# Shaping a nanobody against a CarD-like protein

A methionine on a strand of the target offers a binder both a greasy side chain to lean on and a backbone to pair with. The target is a CarD-like/TRCF RNAP-interacting domain-containing protein from Spirochaetota. All structures and binding outcomes here are computed predictions, not measurements.

Target sequence: MISVRYKVGAKVVYPLHGVGIINSIEDKTVLGARRSYYIIKLAISDMTVMIPTDRCDELGLRMIVTNSDVHKALKIITSEMTDMDEDWKTRYQHNFEKIKSGSIFDVAEVVRNLFHRNKVKELSIMEKKLYENAYRLLVDEISYVRDLGKEEVQNLVSERLENSK

Starting nanobody: QLQLVESGGGLVQPGGSLRLSCAASGFAFGKNLLAWVRQPHGKGLEYIATIRYNGDNTWYSDSVKGRFTISRDNAKNTLYLQMNSLKPEDTAMYYCARLDIEPGGAVSYYKGQGTQVTVSS

Backbone model:
């Protein structure tokens, strides 16, 4: 415990789960193992995530991005979609791994690609759920970075998606 | 929507028994690690019992081992805690919780609103 990577009150992103706030740093015994954890309250659910303090980088925990990064993510939204596998199971796994990386840029790419794919050929039920999760993750982070309401950010992202090819 | 609703708390004499229940909804109940957690007034949370999805892998803290029994009925989406030989130090708010242990040791959890157990003469 030489230094604390994140302080209490920090706004962070945990891959797949989204934006959260560091509520406390606590020692806990879970399944007989005592460890130090960041206790993170997720912004849009009643769930709490406990992240071992010595594994933040391995688990992909990060601070929310900057306005510059949001601008870049929105440019990705408007850029040309990239090629995807024709097999929906392979496509699903590839996109899931991008979302799991935790990068706002990778999440933006997933949102862009699946949005445009769905206009041409209806997504599978699993892919629709993946799109909805990626879309939520993107909107929520932008909302926190720009201090804008969720609906306003949804409108911004949706407009950008509708006006791109 | 995920919900965990505890019930069965109350006032009981030392040496008495209570059975707590936790009704769960909004998730695939039979695939999660479930726990009872308690919080004495003004103190931190104590994990006291856990049970894996198959019902056979249980863990108990030393403070309750031999006196408390955790069980689950996956058909009814219900978690139970049978508490016997209750002591004044068992007085606490009792919560049920769903735990998701992830690779790398991260834990996602949700706990209910709790039910009060008071052990007093």
């Amino acid at each position: 415990m030489i230094s604390v990577r994140y302080k209490v009150g920090a706004k962070v992103v945990y891959p797949l789960h989204g934006v959260g706030i560091i509520n406390s740093i606590e020692d806990k015994t879970v399944l007989g193992a005592r460890r130090s954890y960041y206790i993170i309250k997720l912004a849009i659910s009643d769930m709490t995530v406990m992240i071992p303090t010595d594994r933040c980088d391995e688990l992909g925990l990060r601070m929310i991005v900057t306005n510059s990064d949001v601008h870049k993510a929105l440019k990705i939204i408007t850029s040309e979609m990239t090629d995807m596998d024709e097999d929906w199971k392979t496509r699903y796994q590839h996109n899931f791994e991008k979302i799991k990386s935790g990068s706002i840029f990778d999440v933006a790419e997933v949102v862009r690609n699946l949005f445009h794919r769905n206009k041409v050929k209806e997504l599978s039920i699993m892919e629709k759920k993946l799109y909805e999760n990626a879309y939520r993750l993107l909107v929520d982070e932008i909302s926190y970075v720009r201090d804008l309401g969720k609906e306003e950010v949804q409108n911004l992202v949706s407009e950008r998606l509708e006006n791109s090819k | 929507q995920l919900q965990l609703v505890e019930s069965g708390g109350g006032l009981v004499q030392p040496g008495g028994s209570l059975r707590l229940s936790c009704a769960a909804s909004g998730f695939a109940f039979g695939k999660n690690l479930l726990a009872w957690v308690r919080q004495p007034h003004g103190k931190g949370l104590e994990y006291i019992a856990t049970i894996r999805y198959n019902g056979d892998n249980t863990w108990y803290s030393d403070s309750v081992k031999g006196r408390f029994t955790i069980s689950r009925d996956n058909a009814k989406n219900t978690l139970y805690l049978q508490m016997n030989s209750l002591k004044p130090e068992d007085t606490a708010m009792y919560y049920c919780a769903r735990l998701d242990i992830e690779p790398g040791g991260a834990v996602s959890y949700y706990k209910g609103q709790g039910t009060q157990v008071t052990v007093s003469s």

Numbering runs sequentially along each chain, not by an antibody scheme. The binder's CDR3 loop pairs with the backbone of target T48 and M50, while its E102 hydrogen-bonds to target Y14 and H17. Each variant alters the baseline, the best design so far. Residues are the binder's unless marked as the target's.

## P103->R and V107->I

In CDR3, P103 grazes target L59, while V107 pairs with and rests against target M50. What do larger side chains do?

Prediction: Predicted affinity is higher, and this becomes the baseline. R103 hydrogen-bonds to the backbone of target E58, despite the nearby positive charge of target K100. I107 keeps valine's contacts and adds target V30. Either gain could be responsible.

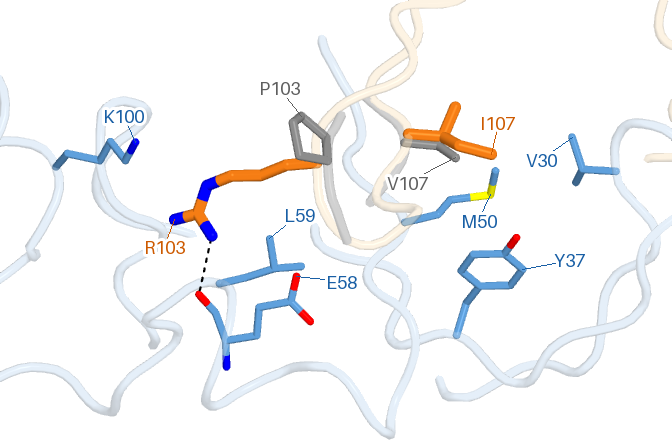
P103->R and V107->I, with old side chains gray, new ones orange, and target V30, M50, E58, L59 and K100 blue. In every panel, a dashed line is a polar contact in that particular model; the text goes by what most predictions agree on, which may be fewer bonds.

## Y109->H and Y110->H

Y109 pairs with target T48 and lies against it and target M50; Y110 meets target D46. How do histidines compare?

Prediction: Predicted binding is essentially unchanged, so the baseline stays. H109 keeps the pairing but leaves target M50, and H110 moves to target M47. New contacts elsewhere, including W59 with target V30, may offset the losses.

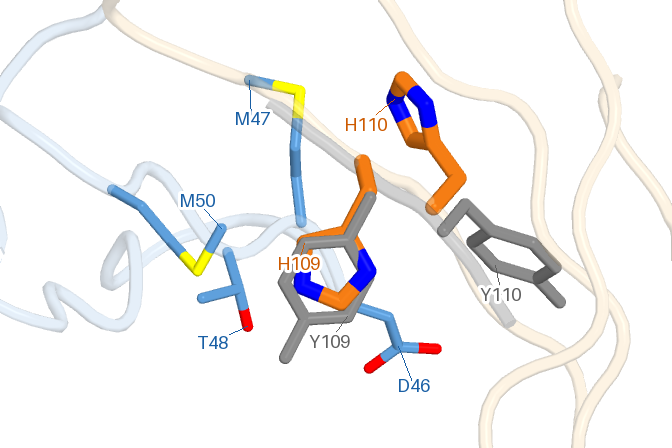
Y109->H and Y110->H beside target D46, M47, T48 and M50.

## L33->I and I101->E

L33 in CDR1 and I101 in CDR3 each brush target L31. What follows from an isomer and an acid?

Prediction: The variant is predicted to bind better and becomes the baseline. Both new residues settle against target L31, glutamate presumably through its nonpolar stem. A closer fit is the likely reason.

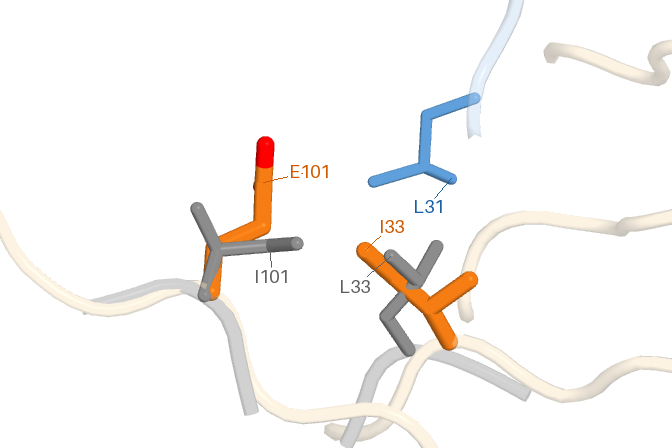
L33->I and I101->E around target L31.

## G104->I and I107->F

G104 skims target R35, P52, R55, E58 and L59; I107 contacts target V30 and M50. What does more hydrophobic bulk do?

Prediction: It is expected to hurt and is not kept. I104 presses on target R55, E58 and L59, and F107 adds target L31. These gains do not explain the decline; the loop may need glycine's flexibility.

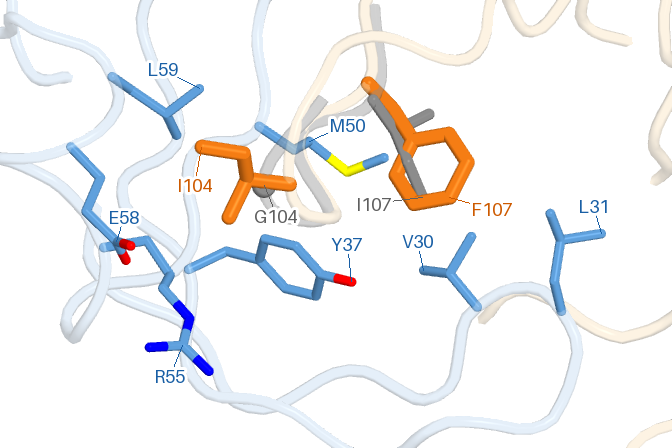
G104->I and I107->F with target V30, L31, M50, R55, E58 and L59.

## S108->L and Y109->Q

S108 lightly touches target M47, T48 and V49, and Y109 pairs with target T48. How do leucine and glutamine fare?

Prediction: Predicted affinity is far lower, and the baseline stands. L108 pairs with target M50, Q109 trades its pairing for contact with target V49, and E102 loses its hydrogen bonds. This suggests the strand slips out of register.

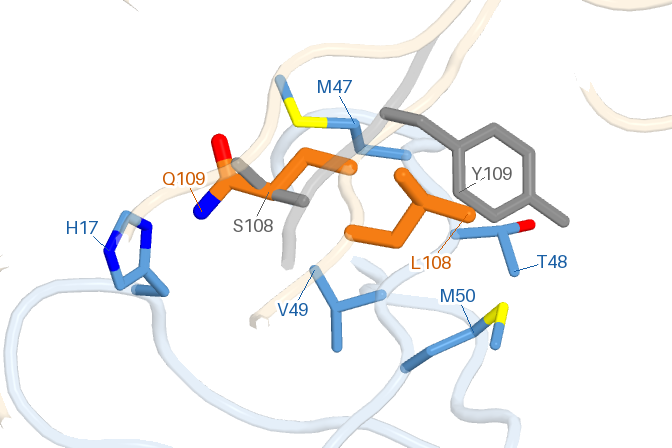
S108->L and Y109->Q along target M47, T48, V49 and M50.

## R52->S and R98->E

R52 in CDR2 has no lasting target contact, and R98, at the base of CDR3, just reaches target M47. What happens when both are replaced?

Prediction: Predicted binding is greatly reduced, so both arginines stay. Neither replacement engages the target steadily, and E101, E102 and R103 lose contacts with target L31, H17 and L59, respectively. Altered charge or loop support may act indirectly.

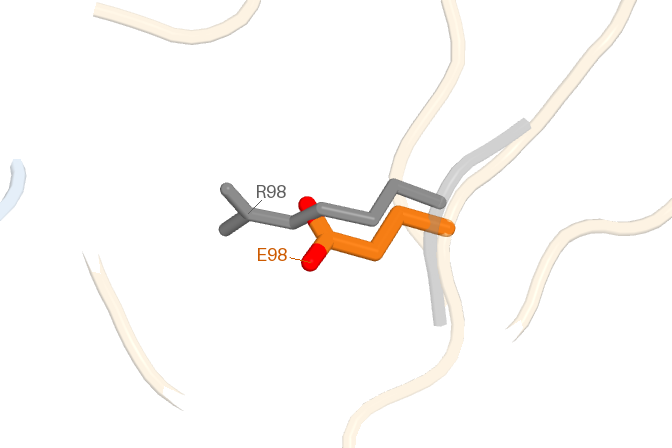
R98->E, with the old binder laid onto the new pose.

## L34->F, Y53->P and Y109->E

L34 and Y53 make no stable target contact; Y109 lies against target T48 and M50. What comes of changing all three?

Prediction: Predicted binding is improved, and all three carry forward. E109 keeps the backbone bond to target T48 without tyrosine's packing, while F34 and P53 remain off the interface. The contacts do not explain the gain.

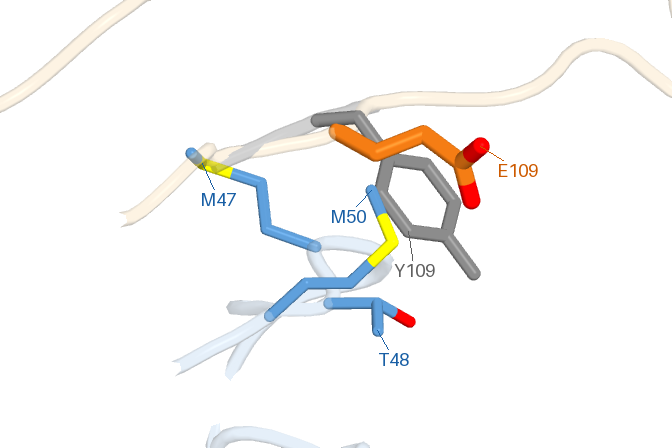
Y109->E beside target M47, T48 and M50.

## E101->F and G104->F

E101 rests on target L31, and G104 sits loosely by target R55, E58 and L59. How do aromatic rings compare?

Prediction: This variant is predicted to bind worse and is set aside. F101 adds target V30 and F104 packs against glycine's three neighbours, but I33, Y47 and W59 lose contacts with target L31, V30 and T29. The rings may nudge the binder's body away.

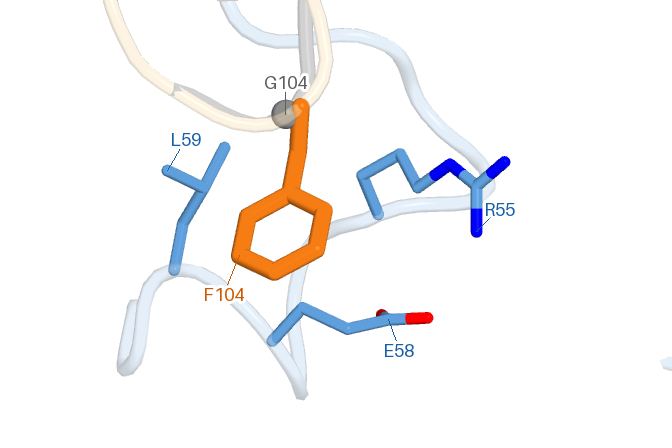
G104->F near target R55, E58 and L59.

## G104->L and E109->Q

G104 makes only glancing contacts, and E109 pairs with target T48. What do leucine and a neutral amide do?

Prediction: Predicted affinity is much lower, and neither is kept. No reliable binding arrangement emerges, so contacts offer no explanation.

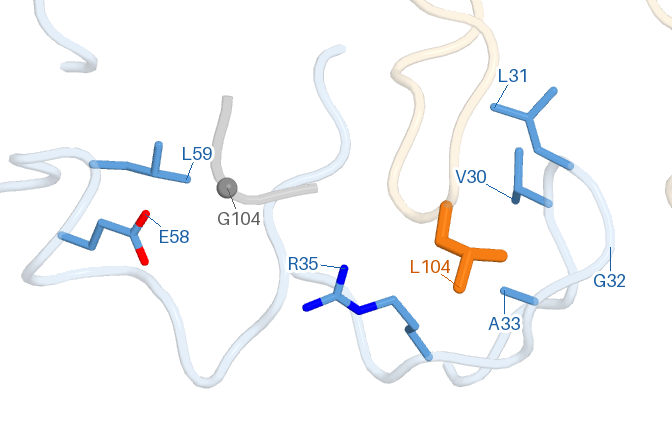
G104->L laid onto the baseline's pose, with target V30, L31, R35, E58 and L59.

## W59->Y, G105->A and Y110->W

Framework residue W59 covers target T29 and G32, G105 brushes target R35, Y37, M50 and P52, and Y110 meets target D46 and M47. What do these conservative substitutions bring?

Prediction: They are expected to hurt greatly and are dropped. Y59 loses target G32, the binder shifts, and E102's hydrogen bonds disappear. W110 and S108 now pair with target T48 and M50, again suggesting a slipped register.

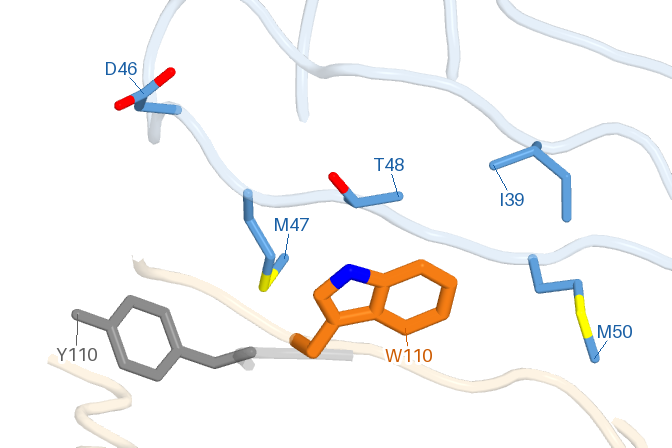
Y110->W with target D46, M47, T48 and M50.

## A106->G and S108->N

A106 sits against target I51, while S108 grazes target H17 and the paired strand. What if one shrinks and the other grows?

Prediction: Predicted binding is reduced, leaving the baseline in place. N108 contacts target M47, but G106 gives up target I51 and R103 releases target E58 and L59. Alanine's methyl may help seat the loop.

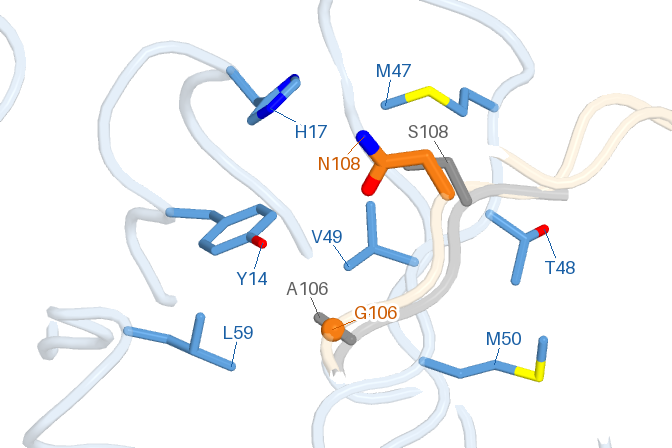
A106->G and S108->N near target H17, M47, M50 and L59.

## W59->L and A106->F

W59 lies over target T29 and G32, and A106 touches target I51. What if the first loses its rings and the second gains one?

Prediction: The variant is predicted to bind far worse and is discarded. It cannot be placed confidently, so crowding at position 106 is only a guess.

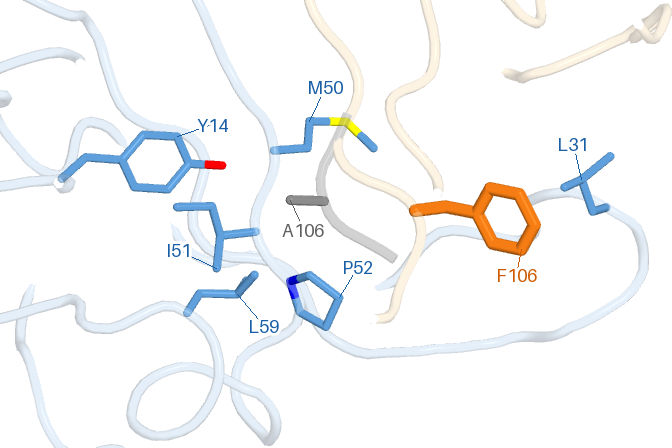
A106->F among target Y14, M50, I51, P52 and L59.

## L99->E and S108->R

L99 leans on target L31, and S108 skims the target strand. How does charge play out here?

Prediction: Predicted affinity is far lower, with no dependable pose, so the baseline holds. Burying charge near nonpolar target residues may be costly.

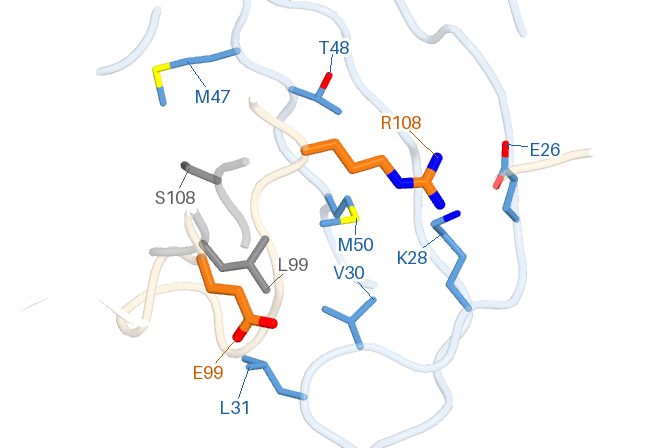
L99->E and S108->R laid onto the baseline's pose, with target K28, V30, L31, M47 and M50.

## I107->W and Y110->W

I107 nestles among target V30, L31 and M50; Y110 contacts target D46 and M47. What do tryptophans do?

Prediction: Predicted binding is sharply reduced, and neither carries forward. The binder shifts, W107 retains only target V30, W110 scarcely reaches target M47, and E102 loses its hydrogen bonds. The rings are probably too large for the original arrangement.

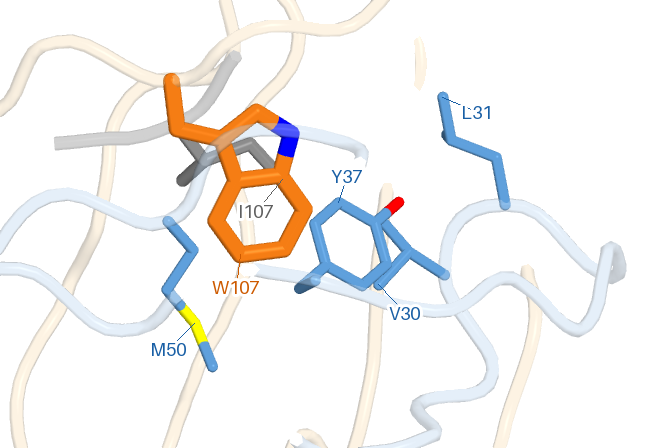
I107->W with target V30, L31, Y37 and M50.

## R103->G and G104->L

R103 bonds to the backbone of target E58 and rests on target L59, both of which G104 grazes. What if the glycine moves back one place and leucine follows it?

Prediction: The pair is expected to hurt severely and is not adopted. No trustworthy pose emerges, though the result fits a preference for glycine at 104.

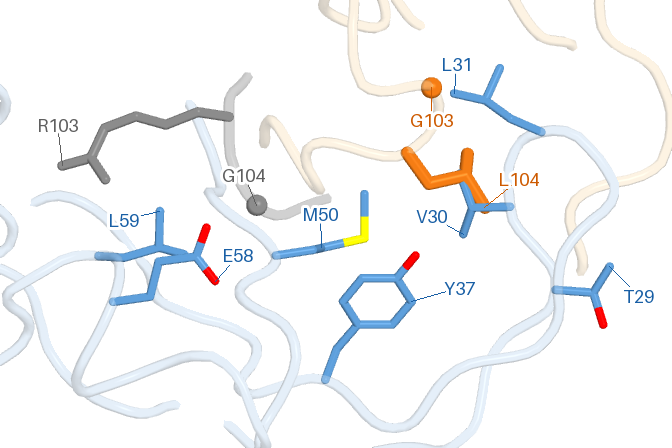
R103->G and G104->L laid onto the baseline's pose, with target V30, L31, M50, E58 and L59.

## What this target wants

The best design combines L33->I, L34->F, Y53->P, I101->E, P103->R, V107->I and Y109->E. It is predicted to bind far better than the start, with a confidently modelled interface.

Final nanobody: QLQLVESGGGLVQPGGSLRLSCAASGFAFGKNIFAWVRQPHGKGLEYIATIRPNGDNTWYSDSVKGRFTISRDNAKNTLYLQMNSLKPEDTAMYYCARLDEERGGAISEYKGQGTQVTVSS

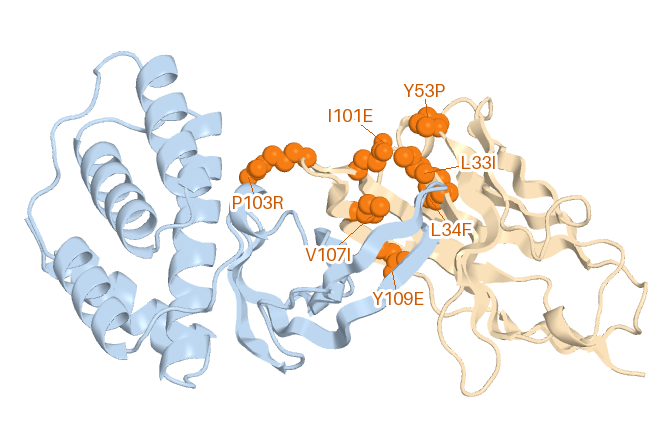
The final complex, with the target pale blue, the binder pale orange and side chains changed from the start as orange spheres.

The predictions favor a CDR3 whose positions 107 and 109 pair with the backbone of target M50 and T48. Isoleucine suits 107, while 109 needs no ring. I33, T50, L99, E101 and I107 surround target L31 with modest side chains. Aromatic Y47 and W59 cover the adjoining stretch, and Y110 covers target D46 and M47. E102 supplies hydrogen bonds to target Y14 and H17, and R103 to the backbone of target E58.

Because the substitutions come in groups, individual preferences are inferences. Even so, the predictions favor keeping G104, G105, A106 and S108 small and retaining R52 and R98. They disfavor large rings at 107, tryptophan at 110, and extra packing that displaces the strand pairing or existing hydrogen bonds.